# Varying a nanobody against a bacterial plasmid stabilization protein

The target was a bacterial plasmid stabilization protein, or possibly one domain of it. Its binding site covered a helical surface and the neighbouring strand near the N-terminus.

Target sequence: MYKIKIIPHAQKDLDQLEDRIFAKIKNEIINLSKNPRPYGAIKLSNEEGYRIKIEDYKVLYRINDKIKEIFIYRIEHRKEAYR

Starting nanobody (VHH): QVQLVESGGGLVQAGGSLRLSCAASGLNLDFYYVAWFRRAPGKEREFVAAINWDGDTTYYADSVKGRFTISRDHAKNTVSLQMNSLRPEDTAVYYCAADKVLTASRVSKEDFYAYWGQGTRVTVSA

Computed backbone of the complex, before any changes:
């Protein structure tokens, strides 16, 4: 099981969310600790990391398999999802 | 398999001190936010104190600031609440709670904690 670390910038991102979407995103982050590369995870092309989508949000994270850690570094609104 | 167990409650006179302890089995508290909540007779459960997963950031309800101190013991996998200058209004059942994913704005909200202890009773006599 992977350990979850949420860096300060991502904690601020989570702090700005409504409680309903925070709870959903929290559950998906916890699921990453069990499976860091779930079926819906996409490897990013223009930076190191992966993303998963929850509603109109994406969660950006990195995986360190050597120490079994996941670093959540950004939660952001999906601008492209509206188009 | 996950258990949080509070200890250290009891009867104490006003002005006295108690140290509560929350011991965990089945999880490593070093990676959890840990909080104390309390429920006084006839009242809703309220936030007392919390400590983040790295142990560097602590949070306190205004009613206990300067009197209560939350701390971690990494070796024992415990979190403690030192309660000094106790008042009759501190009389309550004290609960330990833990959760892996929280934020500063949510640390005081009981609904975001997944794991709870059974509580330890603290009575402060006049």
């Amino acid at each position: 099981m992977y350990k979850i670390k949420i860096i300060p910038h991502a904690q601020k991102d989570l702090d700005q969310l409504e409680d309903r979407i925070f709870a959903k995103i929290k559950n998906e982050i916890i699921n990453l600790s069990k499976n860091p590369r779930p079926y819906g995870a996409i490897k990013l092309s223009n930076e190191e990391g992966y993303r998963i989508k929850i509603e109109d949000y994406k969660v950006l994270y990195r995986i360190n398999d050597k120490i079994k850690e996941i670093f959540i570094y950004r939660i952001e609104h999906r601008k492209e999802a509206y188009r | 398999q996950v258990q949080l167990v509070e200890s250290g409650g009891g009867l104490v006179q006003a002005g006295g001190s108690l140290r509560l302890s929350c011991a965990a089995s089945g999880l490593n508290l070093d990676f959890y936010y840990v909080a104390w909540f309390r429920r006084a007779p006839g009242k809703e459960r309220e936030f007392v104190a919390a400590i983040n997963w790295d142990g560097d950031t602590t949070y306190y309800a205004d009613s206990v600031k300067g009197r209560f101190t939350i701390s971690r013991d990494h070796a024992k996998n415990t979190v403690s609440l030192q309660m000094n200058s106790l008042r009759p209004e501190d009389t309550a059942v004290y609960y330990c709670a833990a959760d892996k994913v929280l934020t500063a704005s949510r640390v005081s909200k009981e609904d975001f904690y997944a794991y709870w202890g059974q509580g330890t009773r603290v009575t402060v006599s006049a």

Residues are numbered sequentially along each chain, not by an antibody scheme. The target's strand carried the basic Lys3 and Lys5. Its helices presented the acidic Asp15 and Asp19, the basic Lys26, and the hydrophobic Leu14, Phe22, Ile29 and Ile30. The starting nanobody met the helices with its CDR3 loop and reached the strand with CDR1. All structures and changes in binding described here were computed, not measured.

## 1. V101I/F112Y

The CDR3 mutations V101I/F112Y left predicted binding about the same. Ile101 kept valine's contacts with target Ile6 and Lys26, reached Ile29 and Ile30, and added a backbone hydrogen bond to Lys26. Tyr112 stayed against target Phe22 and hydrogen-bonded to Asp19, but lost phenylalanine's backbone bond to Lys26. Gains and losses may have cancelled, and the starting design was kept.

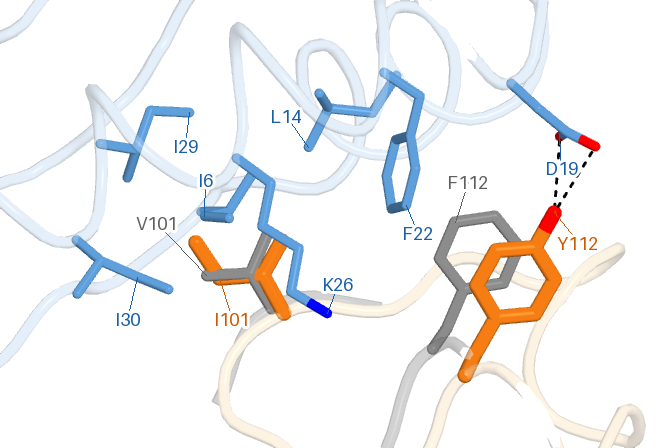
V101I/F112Y near target Ile6, Asp19, Phe22 and Lys26, with old side chains in gray, new ones in orange and target residues in blue. Each close-up shows one of several predicted models, with close polar atoms joined by dashes; some don't hold up in repeat predictions, and the text doesn't count them.

## 2. F31N/T103M

F31N/T103M was predicted to weaken binding and was dropped. In CDR1, Phe31 had rested against target Lys3, while Thr103 in CDR3 had touched target Leu14 and hydrogen-bonded to Asp15. The variant could not be placed reliably. Losing either the aromatic surface or the threonine hydroxyl could have been responsible.

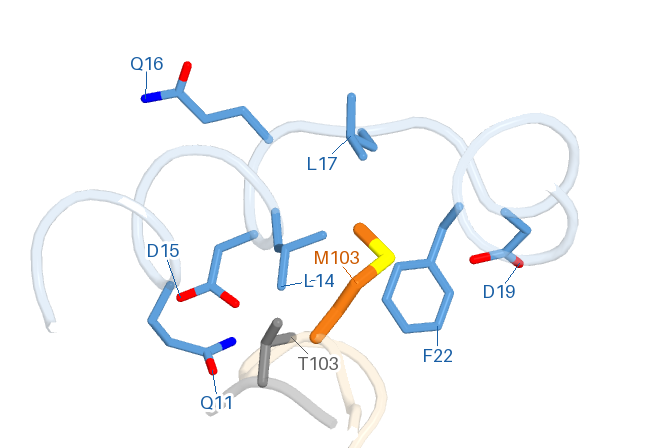
T103M beside target Leu14, Asp15 and Phe22.

## 3. F31R/V101E

With F31R/V101E, predicted binding fell below that of the starting design, which stayed in place. No dependable structure emerged, but both mutations put charges where hydrophobic side chains had met the target. Arg31 may have been repelled by target Lys3, and Glu101 may have been costly to bury near target Ile6, despite the nearby Lys26.

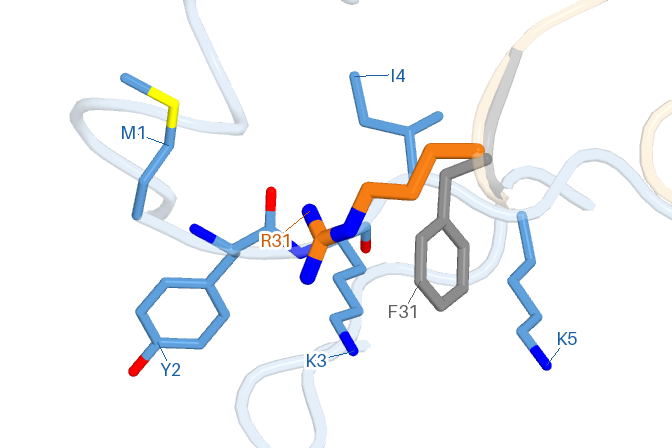
F31R laid onto the earlier design's pose, near target Met1, Tyr2 and Lys3.

## 4. K100Q/D111K

K100Q/D111K, both in CDR3, was predicted to strengthen binding and became the best design so far. Lys100 had only grazed target Tyr2 and Ser33, whereas Gln100 settled against Ile30. Asp111 had lacked a stable partner, whereas Lys111 formed a salt bridge with target Asp19. Elsewhere, binder Val101 gained contact with target Ile29, and binder Ser105 lost its backbone bond to target Asp15. A positive charge plausibly suited this acidic patch better than a negative one, although neither mutation was tested alone.

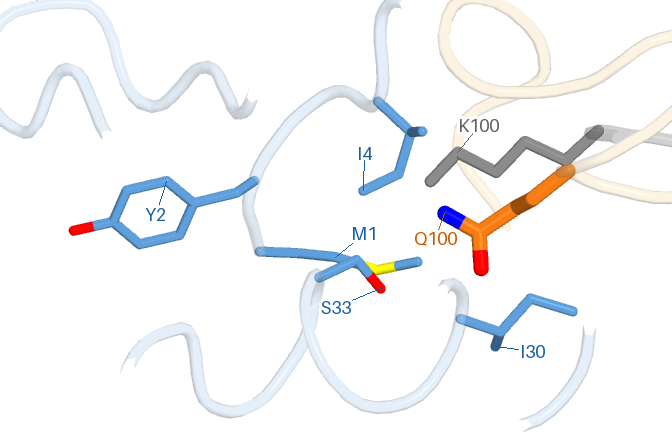
K100Q among target Tyr2, Ile30 and Ser33.

## 5. Y33Q/R106L

Adding Y33Q/R106L weakened predicted binding, so neither mutation was kept. Tyr33 in CDR1 had only brushed target Gln11. Arg106 in CDR3 had done much more, hydrogen-bonding to the backbone of target Leu14 and Leu17, pairing with Asp19 and lying against Phe22. Leucine cannot make those polar interactions, but without a reliable model the loss could not be assigned to either mutation.

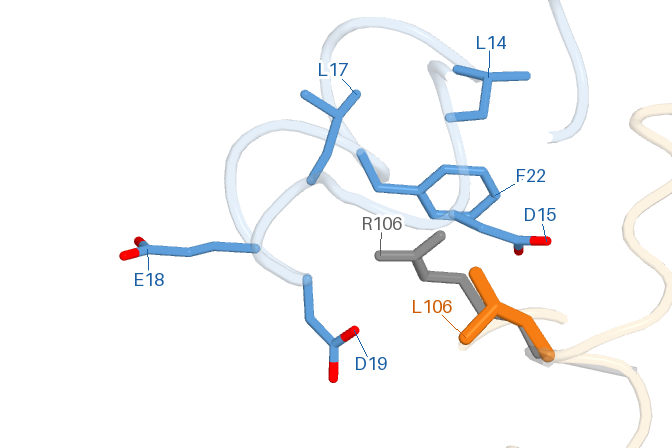
R106L overlaid on the earlier design's pose, with target Leu14, Leu17, Asp19 and Phe22.

## 6. D99W/R106L

D99W/R106L was predicted to weaken binding greatly and was discarded. Asp99 in CDR3 had formed a salt bridge with target Lys26, and tryptophan replaced its charge with bulk. The new complex was uncertain. Because the previous variant shared R106L and lost less, the comparison hinted that binder Asp99 mattered.

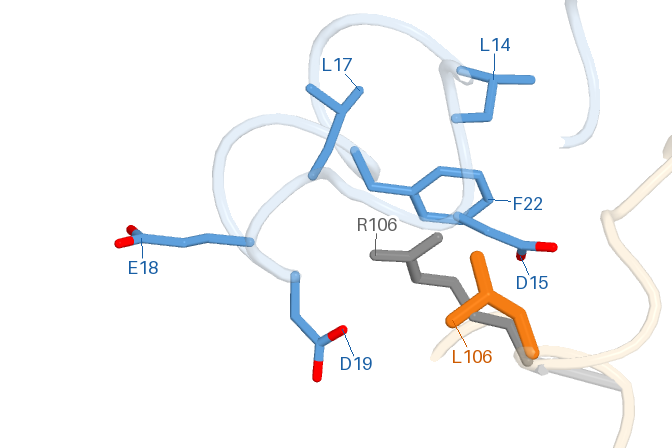
R106L from this variant, placed on the earlier design's pose near target Asp15, Asp19 and Phe22.

## 7. V101I

V101I alone made no clear difference to predicted binding, and valine stayed. Isoleucine preserved the contacts with target Lys26, Ile29 and Ile30 and added Ile6. Binder Ser105 regained its backbone bond to target Asp15, but binder Phe31 and Lys111 lost packing against target Met1 and Asp19, respectively. The hydrophobic patch seemed to accept a slightly larger side chain without rewarding it.

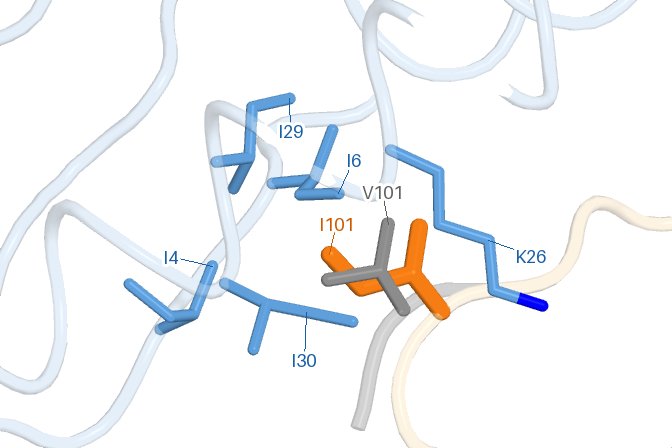
V101I against target Ile6, Lys26, Ile29 and Ile30.

## 8. R106M/F112V

Predicted binding held roughly steady with R106M/F112V, which was not carried forward. Met106 traded arginine's polar bonds for packing against target Leu14, Asp15 and Phe22. Val112 kept the backbone bond to target Lys26 but lost the ring's contacts with Asp19 and Phe22. New contacts elsewhere, including a hydrogen bond from binder Trp53 to the backbone of target Ile4, may have compensated. Despite its many interactions, binder Arg106 appeared replaceable.

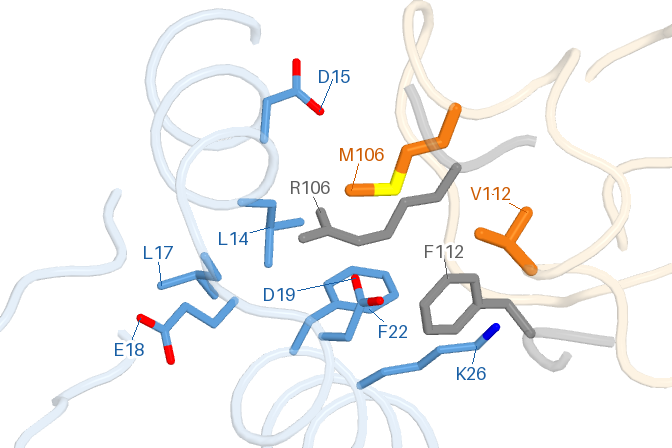
R106M/F112V beside target Leu14, Asp19, Phe22 and Lys26.

## 9. Q100W/V101Y

The aromatic pair Q100W/V101Y weakened computed binding and was set aside. Trp100 lay against target Lys26 and Ile30, while Tyr101 left Ile29 and Ile30 for Ile6, Leu14 and Phe22. Meanwhile, binder Phe31 lost target Met1 and Lys3, and binder Trp53 lost target Lys5. The larger rings may have been accommodated at the expense of contact along the strand.

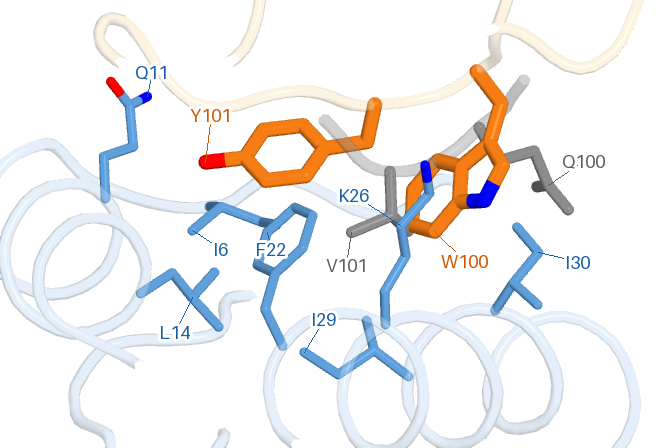
Q100W/V101Y near target Ile6, Leu14, Phe22, Lys26 and Ile30.

## 10. D99N/R106N

D99N/R106N caused a large drop in predicted binding and was rejected. There was no trustworthy structure to inspect. Neutral asparagines could not have maintained the salt bridges to target Lys26 and Asp19, so the lost charge pairing offered a likely explanation.

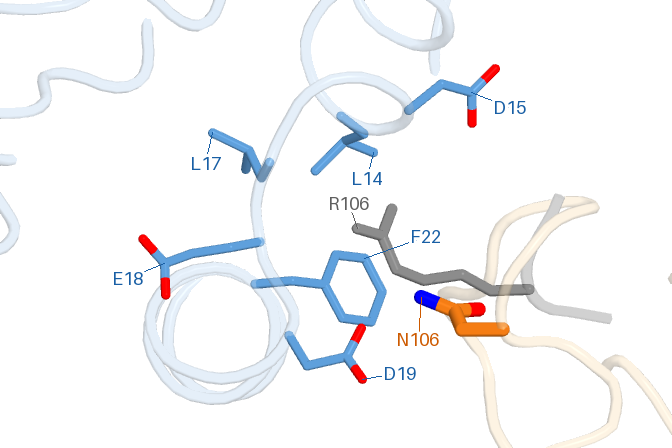
R106N facing target Leu14, Leu17, Asp19 and Phe22.

## 11. D99E/R106N

D99E/R106N was predicted to weaken binding, leaving the best design so far unchanged. Glu99 maintained the salt bridge with target Lys26, while Asn106 lost arginine's bonds and scarcely reached target Phe22. The penalty was smaller than for D99N/R106N. As those variants differed only at binder position 99, the comparison favored a negative charge there.

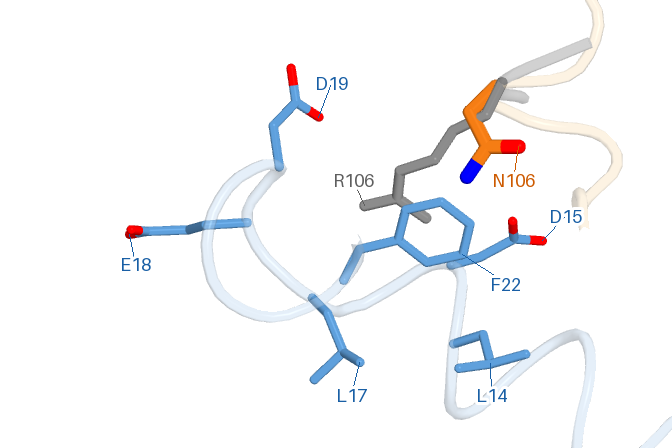
R106N in this variant, with target Asp15, Asp19 and Phe22.

## 12. D30S/R106S

D30S/R106S strengthened predicted binding, and both mutations joined the best design so far. Ser30 in CDR1, like the aspartate before it, only skimmed target Lys3. Ser106 gave up arginine's polar bonds but still touched target Phe22. Elsewhere, binder Phe31 reached target Tyr2, while binder Trp53 and Gln100 gained hydrogen bonds to the target's Ile4 backbone and Ser33, respectively. The smaller side chains may have let the loops settle better, though their separate effects were unresolved.

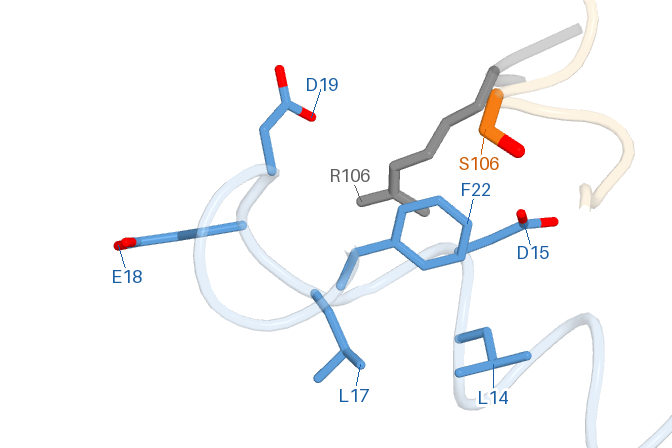
R106S next to target Leu14, Asp19 and Phe22.

## 13. D99Y

The single mutation D99Y was predicted to weaken binding sharply, so aspartate was retained. Although the variant had no dependable pose, tyrosine could not have supplied the salt bridge to target Lys26. This isolated the importance of binder position 99, with added bulk possibly compounding the loss of charge.

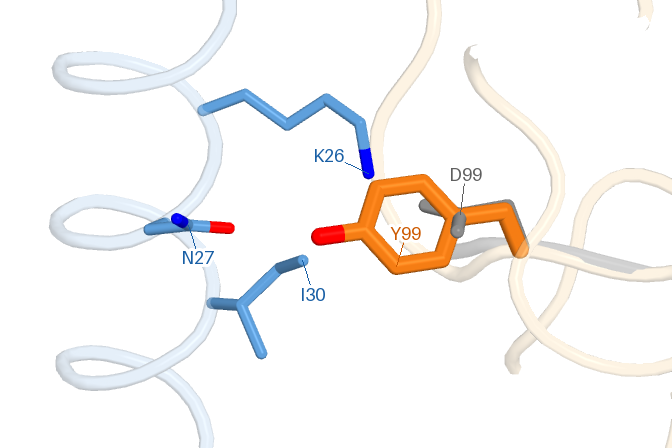
D99Y superimposed on the earlier design's pose, near target Lys26, Asn27 and Ile30.

## 14. W53S

W53S, in CDR2, was predicted to strengthen binding greatly and became the best design so far. Trp53 had lain against target Lys3 and Lys5 and hydrogen-bonded to the Ile4 backbone, whereas Ser53 hardly touched Lys3. However, binder Asp54 now formed salt bridges with both lysines, and binder Ser30 gained a backbone hydrogen bond to target Lys3. The bulky indole had probably kept its neighbours from better interactions, a cost that its own contacts did not reveal.

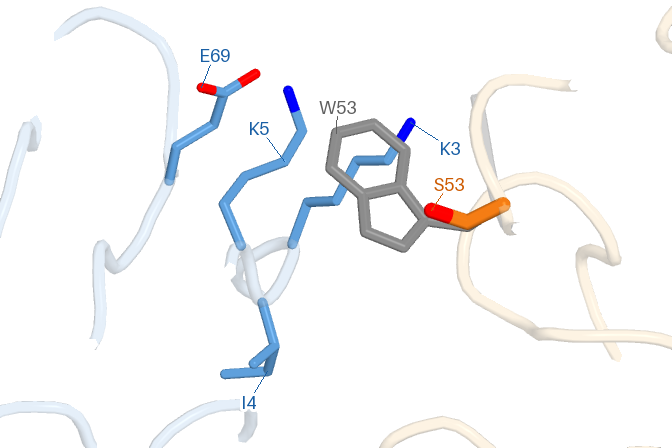
W53S beside target Lys3, Ile4 and Lys5.

## 15. D99N/A104E

Predicted binding became much weaker with D99N/A104E, and the pair was dropped. Asn99 lost the salt bridge to target Lys26, and binder Phe112 lost its backbone bond to the same lysine. Glu104 in CDR3 remained marginal to the interface, as alanine had been, though it brought a negative charge near target Asp15. The result again fitted a need for an acid at binder position 99, without excluding harm from Glu104.

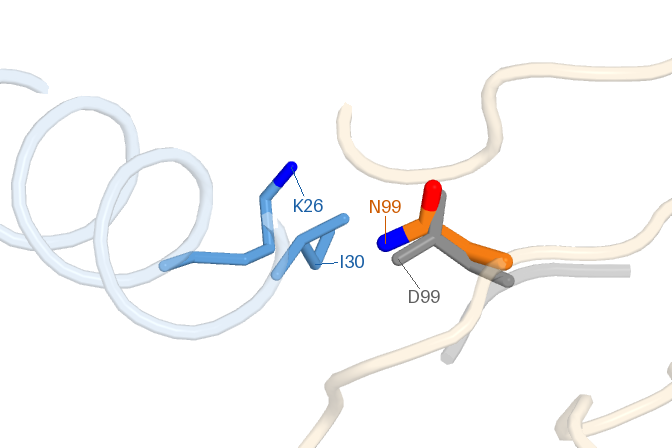
D99N near target Lys26 and Ile30.

## 16. F112V

On its own, F112V greatly weakened predicted binding and was not adopted. Phe112 had nestled against target Asp19, Phe22 and Lys26, a surface valine was probably too small to cover, although the variant could not be modelled reliably. The same mutation had been tolerated alongside R106M. Perhaps binder Met106 had covered target Phe22 in a way that Ser106 could not, but the designs also differed elsewhere.

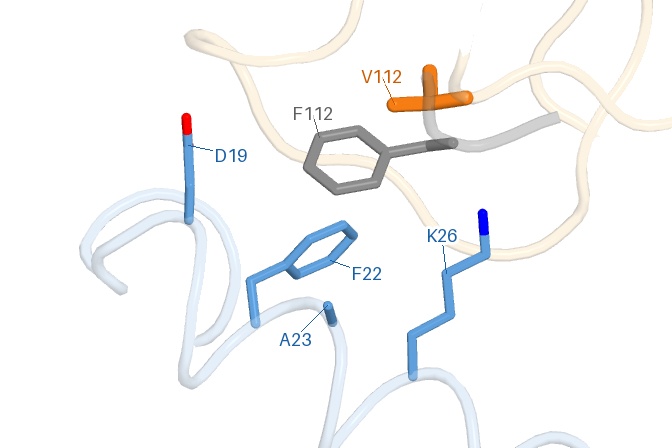
F112V among target Asp19, Phe22, Ala23 and Lys26.

## 17. S105A

S105A, in CDR3, was about neutral for predicted binding, and serine stayed. Alanine lost the side-chain hydrogen bond to target Asp15 while preserving the backbone bond and packing. The hydroxyl therefore seemed to add little, perhaps because water could satisfy the aspartate equally well.

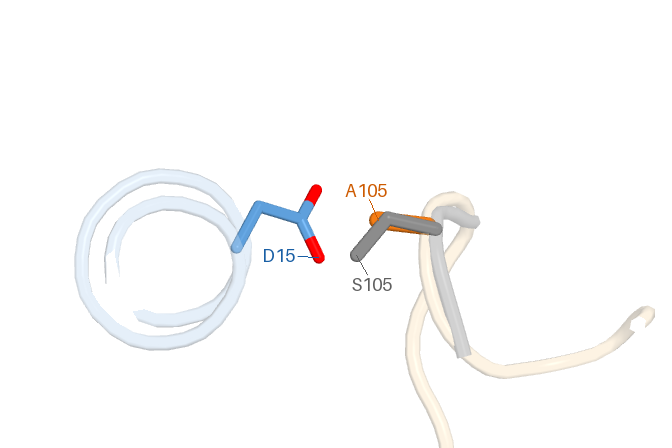
S105A next to target Asp15.

## 18. D54W/T103H

D54W/T103H was predicted to weaken binding severely and was discarded. Trp54 made no lasting contact in place of the salt bridges to target Lys3 and Lys5. His103 lost threonine's hydrogen bond to target Asp15, but bonded to the Leu17 backbone and extended to Asp19 and Phe22. The nanobody shifted, gaining contacts through Val101 while Ser30 and Phe31 lost some with the target's N-terminal segment. The added packing apparently could not offset those losses, though either mutation could have contributed.

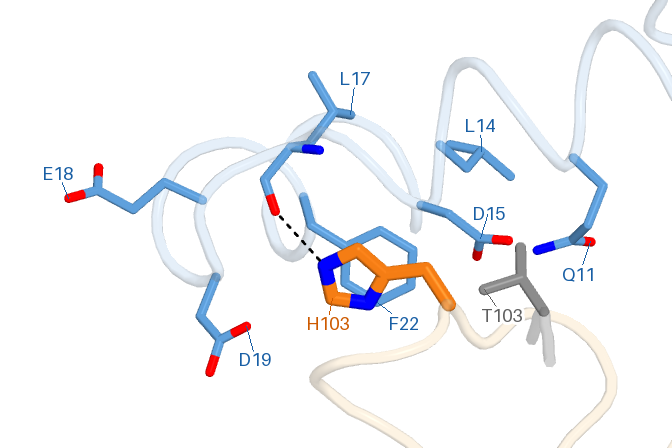
T103H among target Leu14, Asp15, Leu17, Asp19 and Phe22.

## 19. V34M

V34M left predicted binding essentially unchanged and was not kept. Neither valine nor methionine at this CDR1 position made a persistent target contact, consistent with a side chain outside the interface.

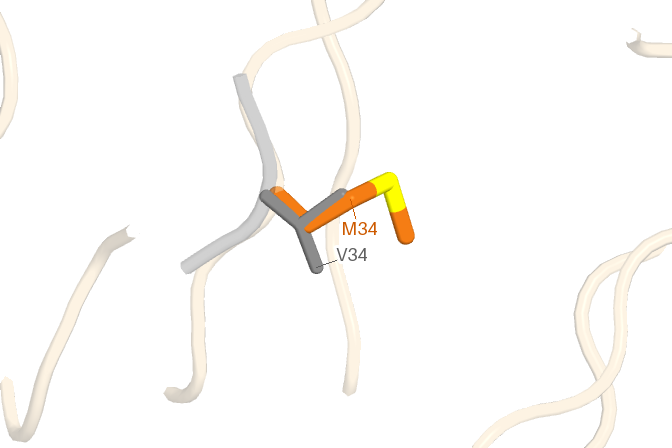
V34M, with no target residue close enough to be drawn.

## The best design and what the predictions favor

The best design overall combined D30S/W53S/K100Q/R106S/D111K. It had a confidently modelled interface and was predicted to bind far more strongly than the start.

Final sequence: QVQLVESGGGLVQAGGSLRLSCAASGLNLSFYYVAWFRRAPGKEREFVAAINSDGDTTYYADSVKGRFTISRDHAKNTVSLQMNSLRPEDTAVYYCAADQVLTASSVSKEKFYAYWGQGTRVTVSA

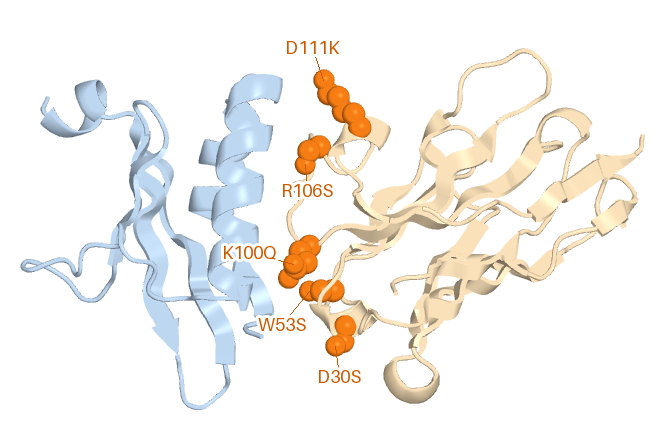
The whole final complex, with the target in pale blue, the binder in pale orange and side chains that differ from the start as orange spheres.

Along the target's helices, the predictions favored an acid at binder position 99 to pair with target Lys26, and every variant lacking it fared far worse. They also favored an aromatic ring at 112 against target Phe22, at least with serine at 106, and a modest aliphatic side chain at 101 against target Ile29 and Ile30. Binder Gln100 met target Ile30 and Ser33, binder Thr103 and Ser105 hydrogen-bonded to target Asp15, and binder Lys109 and Lys111 paired with target Asp19. Alanine served about as well at 105, and position 106 did not require arginine.

Along the strand, the predictions favored a small residue at binder position 53, with Asp54 beside it to meet target Lys3 and Lys5. Binder Ser30 and Phe31 completed the contact with the target's N-terminal segment.

The changes to avoid were removing the charge at binder position 99, restoring tryptophan at 53, and shrinking Phe112 without compensation. Paired mutations also cautioned against large rings at 100 and 101 or at 54 and 103, and against polar replacements for Phe31. Overall, the predictions favored complementary charges and side chains compact enough for the nanobody to engage the strand and helices together.